User: The target is a DUF1801 domain-containing protein from Actinomycetota.

Target sequence: MDFIERLDEPQRTEIRRVHDLITTVAPDLEVEAGEKIIGYGPYHYRYASGREGDAHLIGLAPRKGSISLYVSCTKDGAYLAESYVDRLPKASIGKSCVRFKRTSDLDLAILRELIAEAARLGPPYVATP

Starting antibody Fv, each chain numbered sequentially: VH: DVQLVESGGGLVQPGGSRKLSCAASGFTFSKYDMHWVRQAPEKGLEWVAYINKDGDYIYYADTVKGRFTISRDNPKNTLFLQMTSLRSEDTAMYYCAREDSPRVFFGYYMNVWGAGTTVTVSS VL: DIQLTQSPASLAVSLGQRVTISCRASESDEFFGDGSMQWYQQKPGQPPKLLIYAADILESGVPARFSGSGSGTDFSLNIHPVEEDDIAMYFCQQIGLKYTTFGGGTKLEIK

Predicted complex (target, then binder):
């Protein structure tokens, strides 16, 4: 994909590894590359407030010196990514983002589990009363 | 040539009224949610109001609720702010801003701003 | 009703130094998470200009010496190295489902 091929090393290799992991674990998620981020699993959301838009279940973005993996889904009222704080100790995990410097800092089996669970849970806001 | 141009500012007395306009060009106005944001002299930014692309969802800051009305005329590519019961603390530069989203991941930001129009409330 | 507290309110630094501006939300955004947080630059006499959206994504045309970080309630804008062109006010912003809030602003000067 052109997005990945335009990246400088070492990020091109690191981003390709995460991309390949996502597409292997969740092959049914449609892939769409934006200018700054690769999206996986597009969906349209609409809240009761009238706010609406398009997003992706998973996002992958290169940053200077790091990689951001966005996971939009929730489980039991919390962001899924938050439940992985203790299992991915070298990543900086916020509400919906897993940030890390390189793939060798992560247990890829745990990252696989996160991606698989996100794919099963699906989009958080497909329809809101 | 994406552009927003505010107009309608000026001097007004306390308790008075004023209607601001924001003319949009260079993009499909009816596809974007819009905001008014103000800035008092030598102060920070204060969000004033929001209107979605169709004009059927509207929200106000508490400081202006009941006194200000945001509206839009999509065929004319124009955003409005009707201000009434004006007070001295409403003295500010008023900006219109276009909201956009990254579309790949959720979120919103204001990526197009006008140059502003000044409203001065003084006796 | 989220409040954003920026710190410091002002600072003066030498060219080439690192600047970190803090923005703390009174609560995290439940619906958009980190996607709710933006940073803007405002030079004297100009409207605000978007620098960063979704906490850490640089807008097109923004120099790489700007970066954003943080999550939940604690966010930062980093500038390194500081250049003379960076003299401005800086504002964080949260856009939620209904309401939008700006931080109080940080004035950056070069000493």
């Amino acid at each position: 994909m052109d997005f990945i091929e335009r990246l400088d090393e070492p990020q091109r290799t690191e981003i390709r590894r995460v991309h390949d992991l996502i597409t292997t674990v969740a092959p049914d998620l449609e892939v769409e590359a934006g200018e700054k981020i690769i999206g996986y699993g597009p969906y349209h959301y609409r809240y009761a407030s009238g706010r609406e838009g398009d997003a992706h279940l998973i996002g992958l973005a290169p940053r200077k010196g790091s990689i951001s993996l966005y996971v939009s889904c929730t489980k039991d009222g919390a962001y899924l990514a938050e439940s992985y704080v203790d299992r991915l100790p070298k990543a900086s995990i916020g509400k919906s983002c897993v940030r890390f410097k390189r793939t060798s800092d992560l247990d890829l089996a745990i990252l696989r589990e996160l991606i698989a669970e996100a794919a099963r849970l699906g989009p958080p806001y497909v329809a809101t009363p | 040539d994406v552009q927003l141009v505010e107009s309608g500012g000026g001097l007004v007395q306390p308790g008075g009224s004023r209607k601001l306009s924001c003319a949009a060009s260079g993009f499909t106005f009816s596809k974007y949610d819009m905001h008014w944001v103000r800035q008092a002299p030598e102060k920070g930014l204060e969000w004033v109001a929001y209107i979605n692309k169709d004009g059927d969802y509207i929200y106000y800051a508490d400081t202006v609720k009941g006194r200000f009305t945001i509206s839009r005329d999509n065929p004319k590519n124009t955003l409005f702010l009707q201000m009434t019961s004006l007070r001295s603390e409403d003295t500010a530069m008023y900006y219109c801003a276009r909201e956009d989203s990254p579309r790949v991941f959720f979120g919103y930001y204001m990526n197009v701003w006008g140059a502003g129009t000044t409203v001065t409330v003084s006796s | 009703d989220i409040q954003l507290t920026q710190s410091p309110a002002s600072l003066a630094v030498s060219l080439g130094q690192r600047v970190t501006i803090s923005c703390r939300a009174s609560e995290s955004d439940e619906f958009f998470g980190d996607g709710s947080m933006q940073w803007y630059q405002q030079k004297p006499g100009q409207p605000p200009k978007l620098l960063i959206y979704a906490a850490d994504i640089l807008e097109s045309g923004v120099p790489a010496r700007f970066s954003g970080s943080g999550s939940g309630t604690d966010f930062s804008l980093n500038i390194h190295p500081v250049e003379e062109d960076d003299i401005a006010m800086y504002f964080c912003q949260q856009i939620g489902l209904k309401y939008t809030t700006f931080g109080g602003g940080t004035k950056l000067e070069i000493k």

Every structure and outcome here is predicted, not measured.

Round 1 tries heavy p.Tyr59Arg, p.Val104Thr and p.Phe105Ile with light p.Lys98Glu. What happens?

Model: Predicted binding is reduced. Heavy Arg59 loses tyrosine's hydrogen bond to the target Ser49 backbone, and light Glu98 only grazes that serine. In CDR-H3, Thr104 keeps valine's contacts, while Ile105 trades target Ser72 for Ile37.

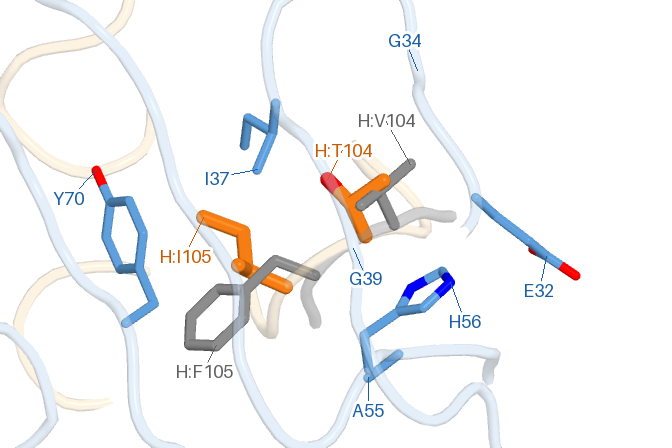
Heavy p.Val104Thr and p.Phe105Ile near target Ile37, His56 and Tyr70, with old side chains gray, new ones orange and target residues blue. Each close-up shows one of several predicted models, with close polar atoms joined by dashes; some don't hold up in repeat predictions, and the text doesn't count them.

User: And heavy p.Glu99Leu, p.Val104Thr and p.Phe105Leu with light p.Leu97Ile?

Model: Predicted binding is much weaker. Target Arg51 loses its salt bridges to heavy Glu99 and Asp33, and its packing against light 97. Heavy Thr104 also lacks valine's backbone hydrogen bonds to target His56.

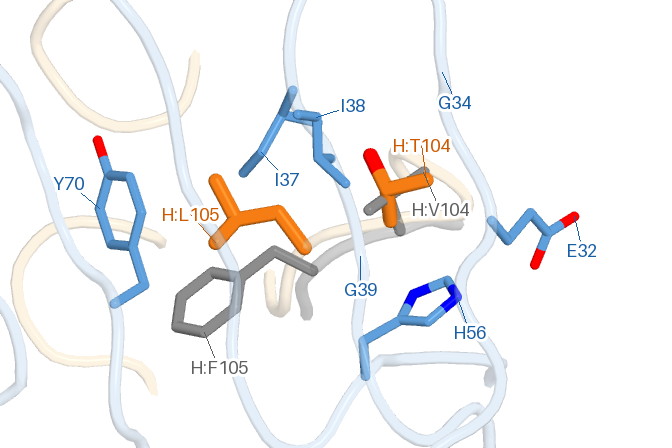
Heavy p.Val104Thr and p.Phe105Leu beside target Ile37, His56 and Tyr70.

User: What about heavy p.Val104Ala with light p.Phe31Tyr and p.Tyr53Trp?

Model: This ranks worse. The smaller heavy Ala104 no longer rests against target His56, perhaps outweighing light Tyr31's new hydrogen bonds to target Tyr47 and Tyr79. Light Trp53, in the framework, makes no lasting contact.

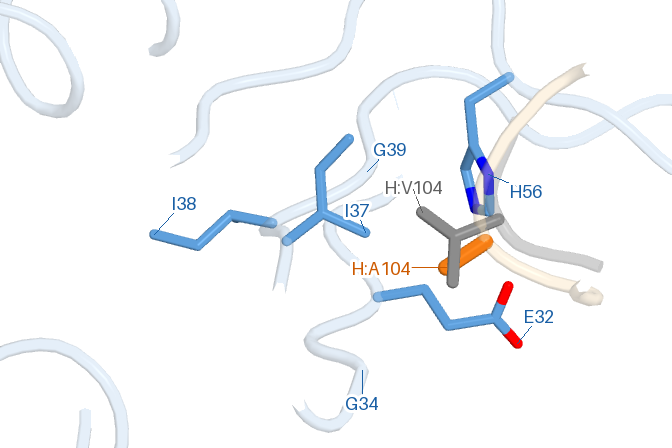
Heavy p.Val104Ala near target Ile37 and His56.

User: Round 4 combines heavy p.Tyr57Phe and p.Val104Thr with light p.Ile95Phe.

Model: It is a poorer predicted binder. Heavy Phe57 preserves the packing against target Ser49 and Gly50, and light 95 stays peripheral. Heavy Thr104 keeps target Ile37 but loses His56, a plausible cost.

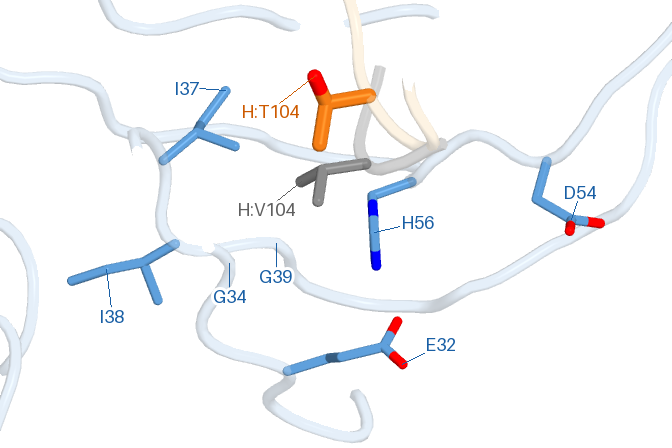
Heavy p.Val104Thr near target Ile37 and His56.

User: How do heavy p.Tyr57Phe, p.Arg103Val and p.Phe105Pro fare?

Model: They rank worse. Heavy Val103 sits closer to target Ala55 and His56 than arginine did, but Pro105 gives up target Ser72, and heavy Val104 loses its backbone hydrogen bonds to His56.

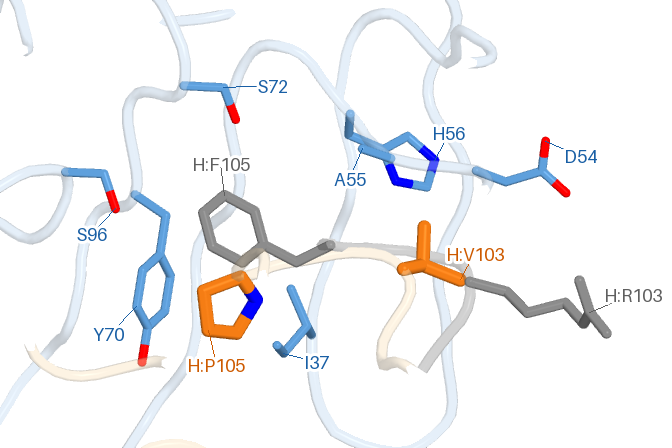
Heavy p.Phe105Pro and p.Arg103Val with target Ala55, His56 and Tyr70.

User: And heavy p.Tyr57Ala with light p.Phe32Tyr?

Model: Predicted binding is weaker. Without its ring, heavy 57 in CDR-H2 scarcely reaches target Ser49 and Gly50. Light Tyr32 leaves target Tyr47, so both substitutions sacrifice packing.

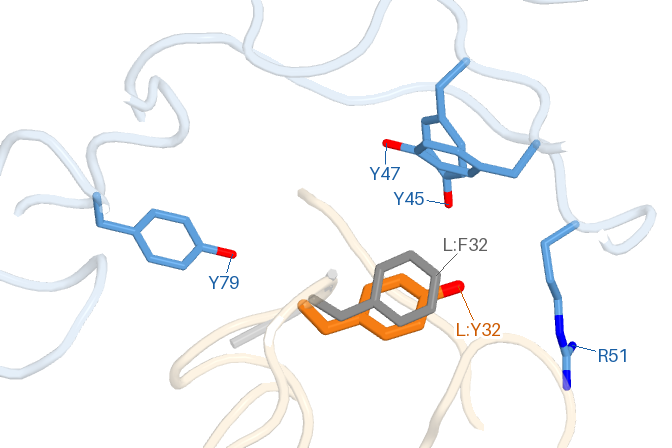
Light p.Phe32Tyr near target Tyr45, Tyr47 and Arg51.

User: What of heavy p.Glu99Leu and p.Phe106Arg with light p.Asp56Ser?

Model: Predicted binding is essentially unchanged, although salt bridges vanish between heavy 99 and target Arg51, and between light 56 and target Arg63 and Arg99. Heavy Arg106 gains a hydrogen bond to target Tyr47, but the contacts do not fully explain this tolerance.

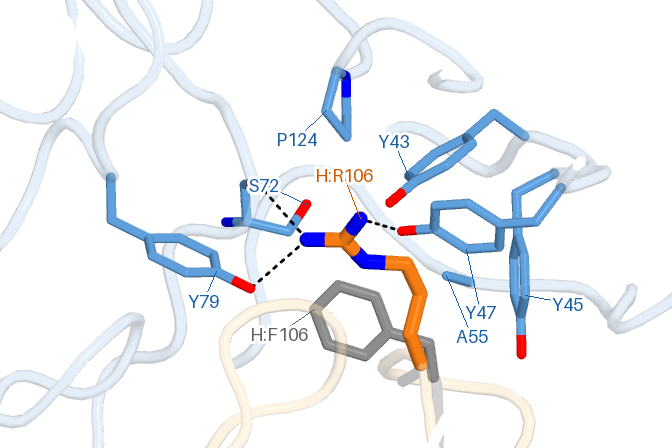
Heavy p.Phe106Arg beside target Tyr45 and Tyr47.

User: Round 8 pairs light p.Glu30Pro and p.Phe31Gln.

Model: Predicted binding is improved, and this replaces the start as the working design. In CDR-L1, Gln31 stays against target Tyr47 and takes over the backbone hydrogen bond to target Tyr79 from position 30. CDR-H3 also shifts toward target Glu32, so the gain may arise partly there.

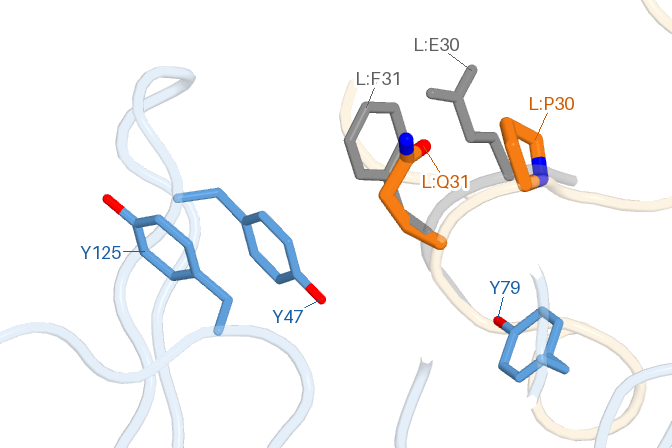
Light p.Phe31Gln and p.Glu30Pro near target Tyr47, Tyr79 and Tyr125.

User: What do heavy p.Arg103Lys, p.Phe105Pro and p.Phe106Ile do?

Model: They give a better predicted binder and are carried forward. Heavy Lys103 retains arginine's salt bridge to target Glu32, adding packing against Ala55 and His56 and a backbone pairing with His56. Heavy Pro105 keeps only target Tyr70, possibly making room for heavy Val104, which now reaches target Gly59 and Tyr70. Heavy Ile106 preserves phenylalanine's contacts.

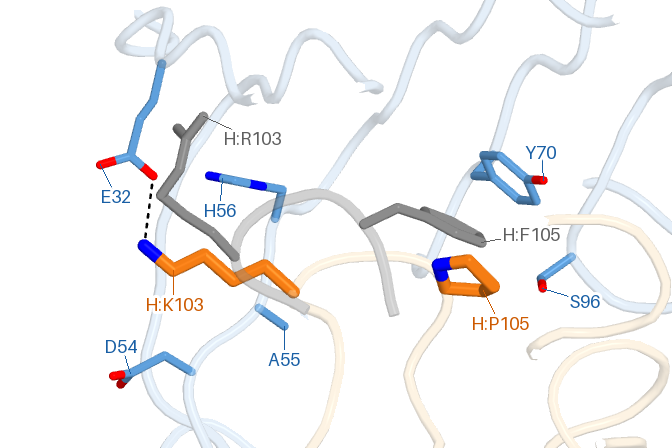
Heavy p.Phe105Pro and p.Arg103Lys near target Glu32, His56 and Tyr70, with the old binder laid onto the new pose.

User: Next come heavy p.Tyr57Phe and p.Glu99Asp with light p.Leu97Pro.

Model: This ranks far worse, and the binder cannot be placed reliably. Heavy Glu99 and light Leu97 both held target Arg51. A shorter acid and a rigid proline might disturb that grip, though this is conjecture.

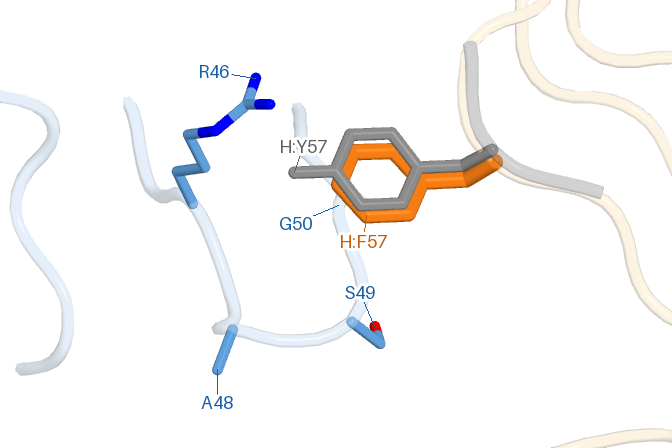
Heavy p.Tyr57Phe near target Ser49 and Gly50, with the variant laid onto the earlier pose.

User: And heavy p.Tyr50Asp and p.Ile106Leu with light p.Pro30Gly and p.Asp34Glu?

Model: Predicted binding is greatly reduced, again without a trustworthy arrangement. Heavy Tyr50 lay against target Arg51, heavy Ile106 against Tyr45 and Ala55, and light Asp34 paired with target Arg99. No single substitution can be blamed.

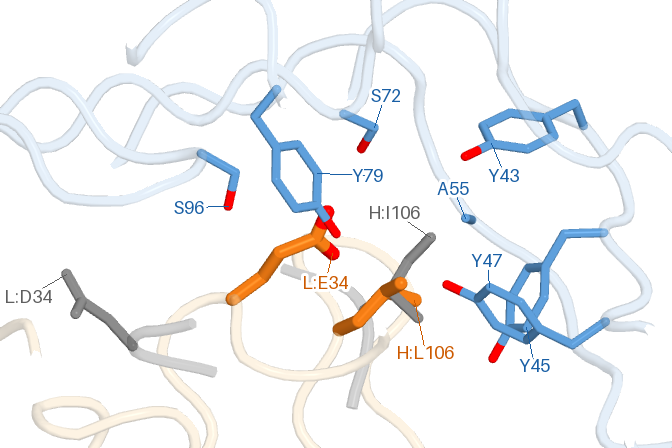
Light p.Asp34Glu and heavy p.Ile106Leu near target Tyr45, Ala55 and Tyr79, with the variant laid onto the earlier pose.

User: Round 12 has heavy p.Asp33Thr, p.Asn52Leu and p.Pro105Asn.

Model: It ranks about level, so nothing is kept. Heavy Leu52 gains packing against target Gly50 and Arg51, and heavy Asn105 moves from target Tyr70 to Tyr45 and Tyr47. Lost packing at heavy 104 and 106 may offset this.

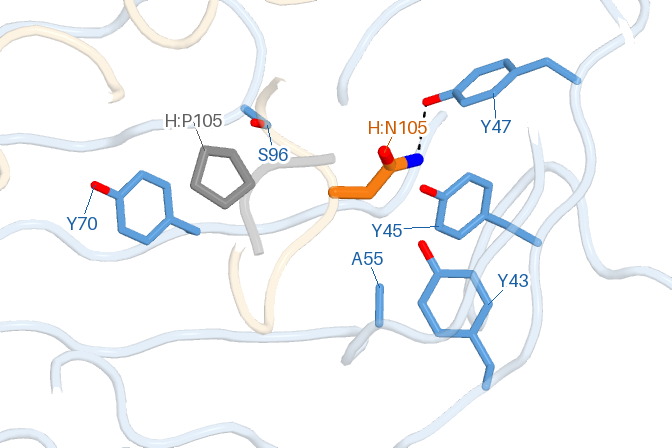
Heavy p.Pro105Asn among target Tyr45, Tyr47 and Tyr70.

User: How about heavy p.Asn52Ser and p.Asp100Ser with light p.Phe32Leu and p.Gly96Gln?

Model: Predicted binding is stronger, making this the working design. Light Leu32 still meets target Tyr47, and the others hardly engage the target. The benefit may be indirect: heavy Tyr108 regains a hydrogen bond to target Tyr45, light Leu97 settles against target Arg51, and heavy Asp54 no longer crowds the like-charged target Glu52.

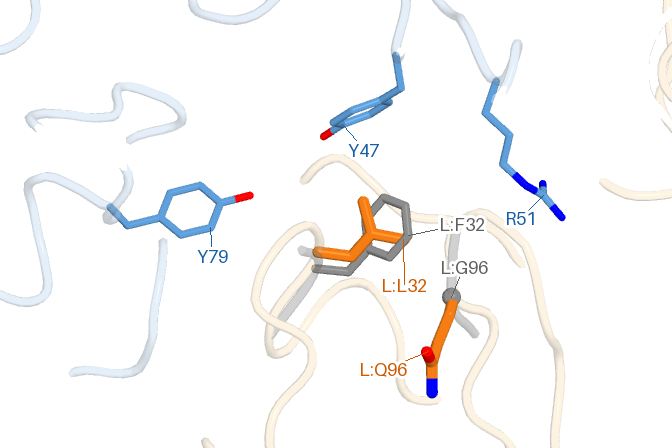
Light p.Phe32Leu and p.Gly96Gln near target Tyr47 and Arg51.

User: And heavy p.Val104Tyr with light p.Ile57Pro and p.Leu58Met?

Model: The result is a much poorer predicted binder, although heavy Tyr104 adds target contacts. In CDR-L2, Met58 loses leucine's backbone hydrogen bond to target Lys36, and light Asp34 separates from target Arg99. The bulky ring or the proline may distort the fit.

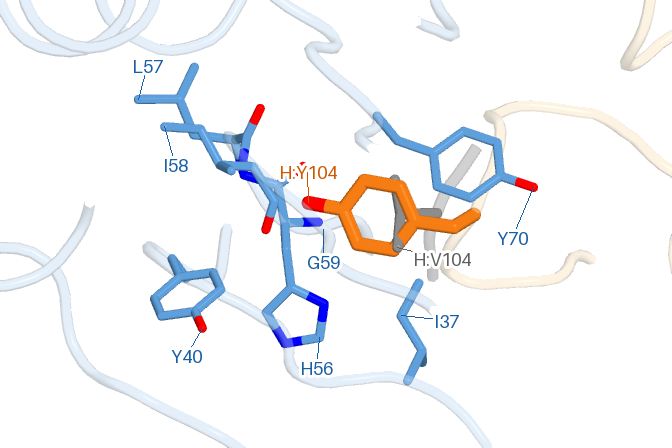
Heavy p.Val104Tyr among target Ile37, His56, Gly59 and Tyr70.

User: What about heavy p.Ser101Pro with light p.Leu32Phe?

Model: Predicted binding is far weaker. Light Phe32 still lies against target Tyr47, but heavy Lys103 loses its Glu32 salt bridge and His56 backbone pairing with the target. Heavy Ser101 made no lasting contact, so proline may act by reshaping CDR-H3.

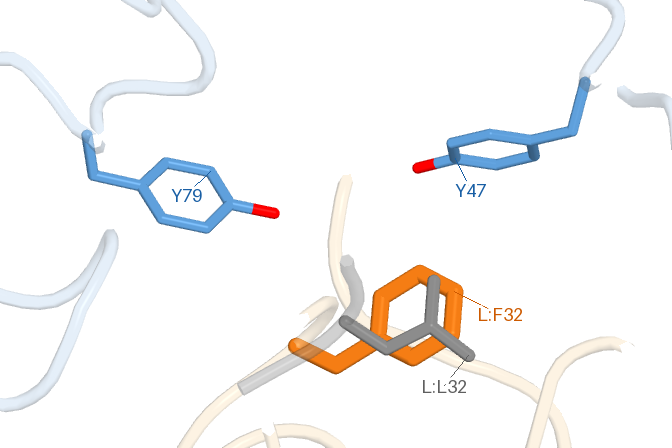
Light p.Leu32Phe near target Tyr47 and Tyr79.

User: And heavy p.Lys103Ser with light p.Leu32Phe?

Model: Predicted binding is about unchanged, so the working design stands. Heavy Ser103 loses the salt bridge to target Glu32 but keeps the His56 backbone pairing, which may matter more. Light Phe32 is tolerated here, implicating heavy Pro101 in the previous round.

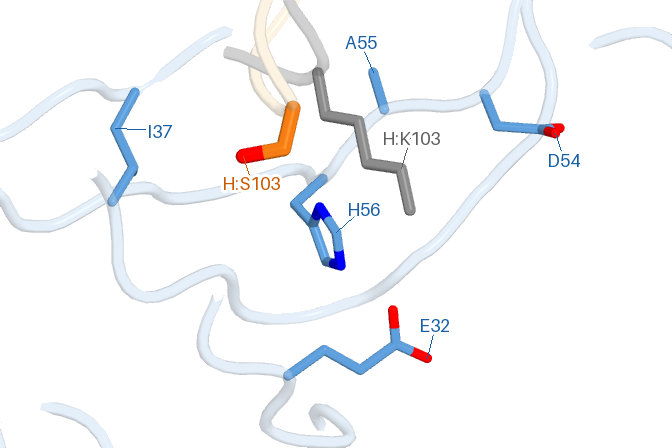
Heavy p.Lys103Ser near target Glu32 and His56.

User: Which design is best overall, and what does this target want?

Model: The round 13 design, which includes the substitutions from rounds 8 and 9, ranks far better than the start and has a confidently predicted interface.

Its sequence: VH: DVQLVESGGGLVQPGGSRKLSCAASGFTFSKYDMHWVRQAPEKGLEWVAYISKDGDYIYYADTVKGRFTISRDNPKNTLFLQMTSLRSEDTAMYYCARESSPKVPIGYYMNVWGAGTTVTVSS VL: DIQLTQSPASLAVSLGQRVTISCRASESDPQLGDGSMQWYQQKPGQPPKLLIYAADILESGVPARFSGSGSGTDFSLNIHPVEEDDIAMYFCQQIQLKYTTFGGGTKLEIK

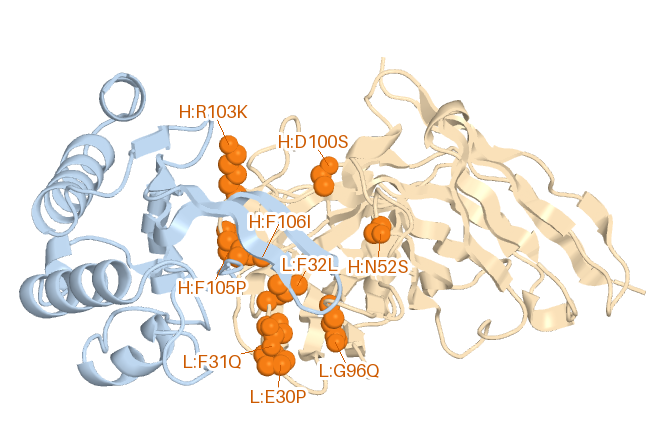
The final complex, with target pale blue, binder pale orange and side chains differing from the start as orange spheres.

The predictions favor a CDR-H3 whose backbone pairs with target His56, with lysine or serine at heavy 103. Compact nonpolar residues at heavy 104 to 106 suit target Ile37, Tyr70, Tyr45 and Ala55. Target Arg51 is best surrounded by heavy Tyr50, Glu99 and Tyr108 and light Leu97, while rings at heavy 57 and 59 meet target Ser49.

On the light chain, they favor Gln31 by target Tyr79 and Tyr125, a hydrophobic residue at 32 against target Tyr47, and acids at 34 and 56 facing target Arg99 and Arg63, though some salt bridges appear dispensable.

They disfavor proline at heavy 101, replacing heavy Val104, and changing several partners of target Arg51 together. Since substitutions always came in groups, these individual preferences remain inferences.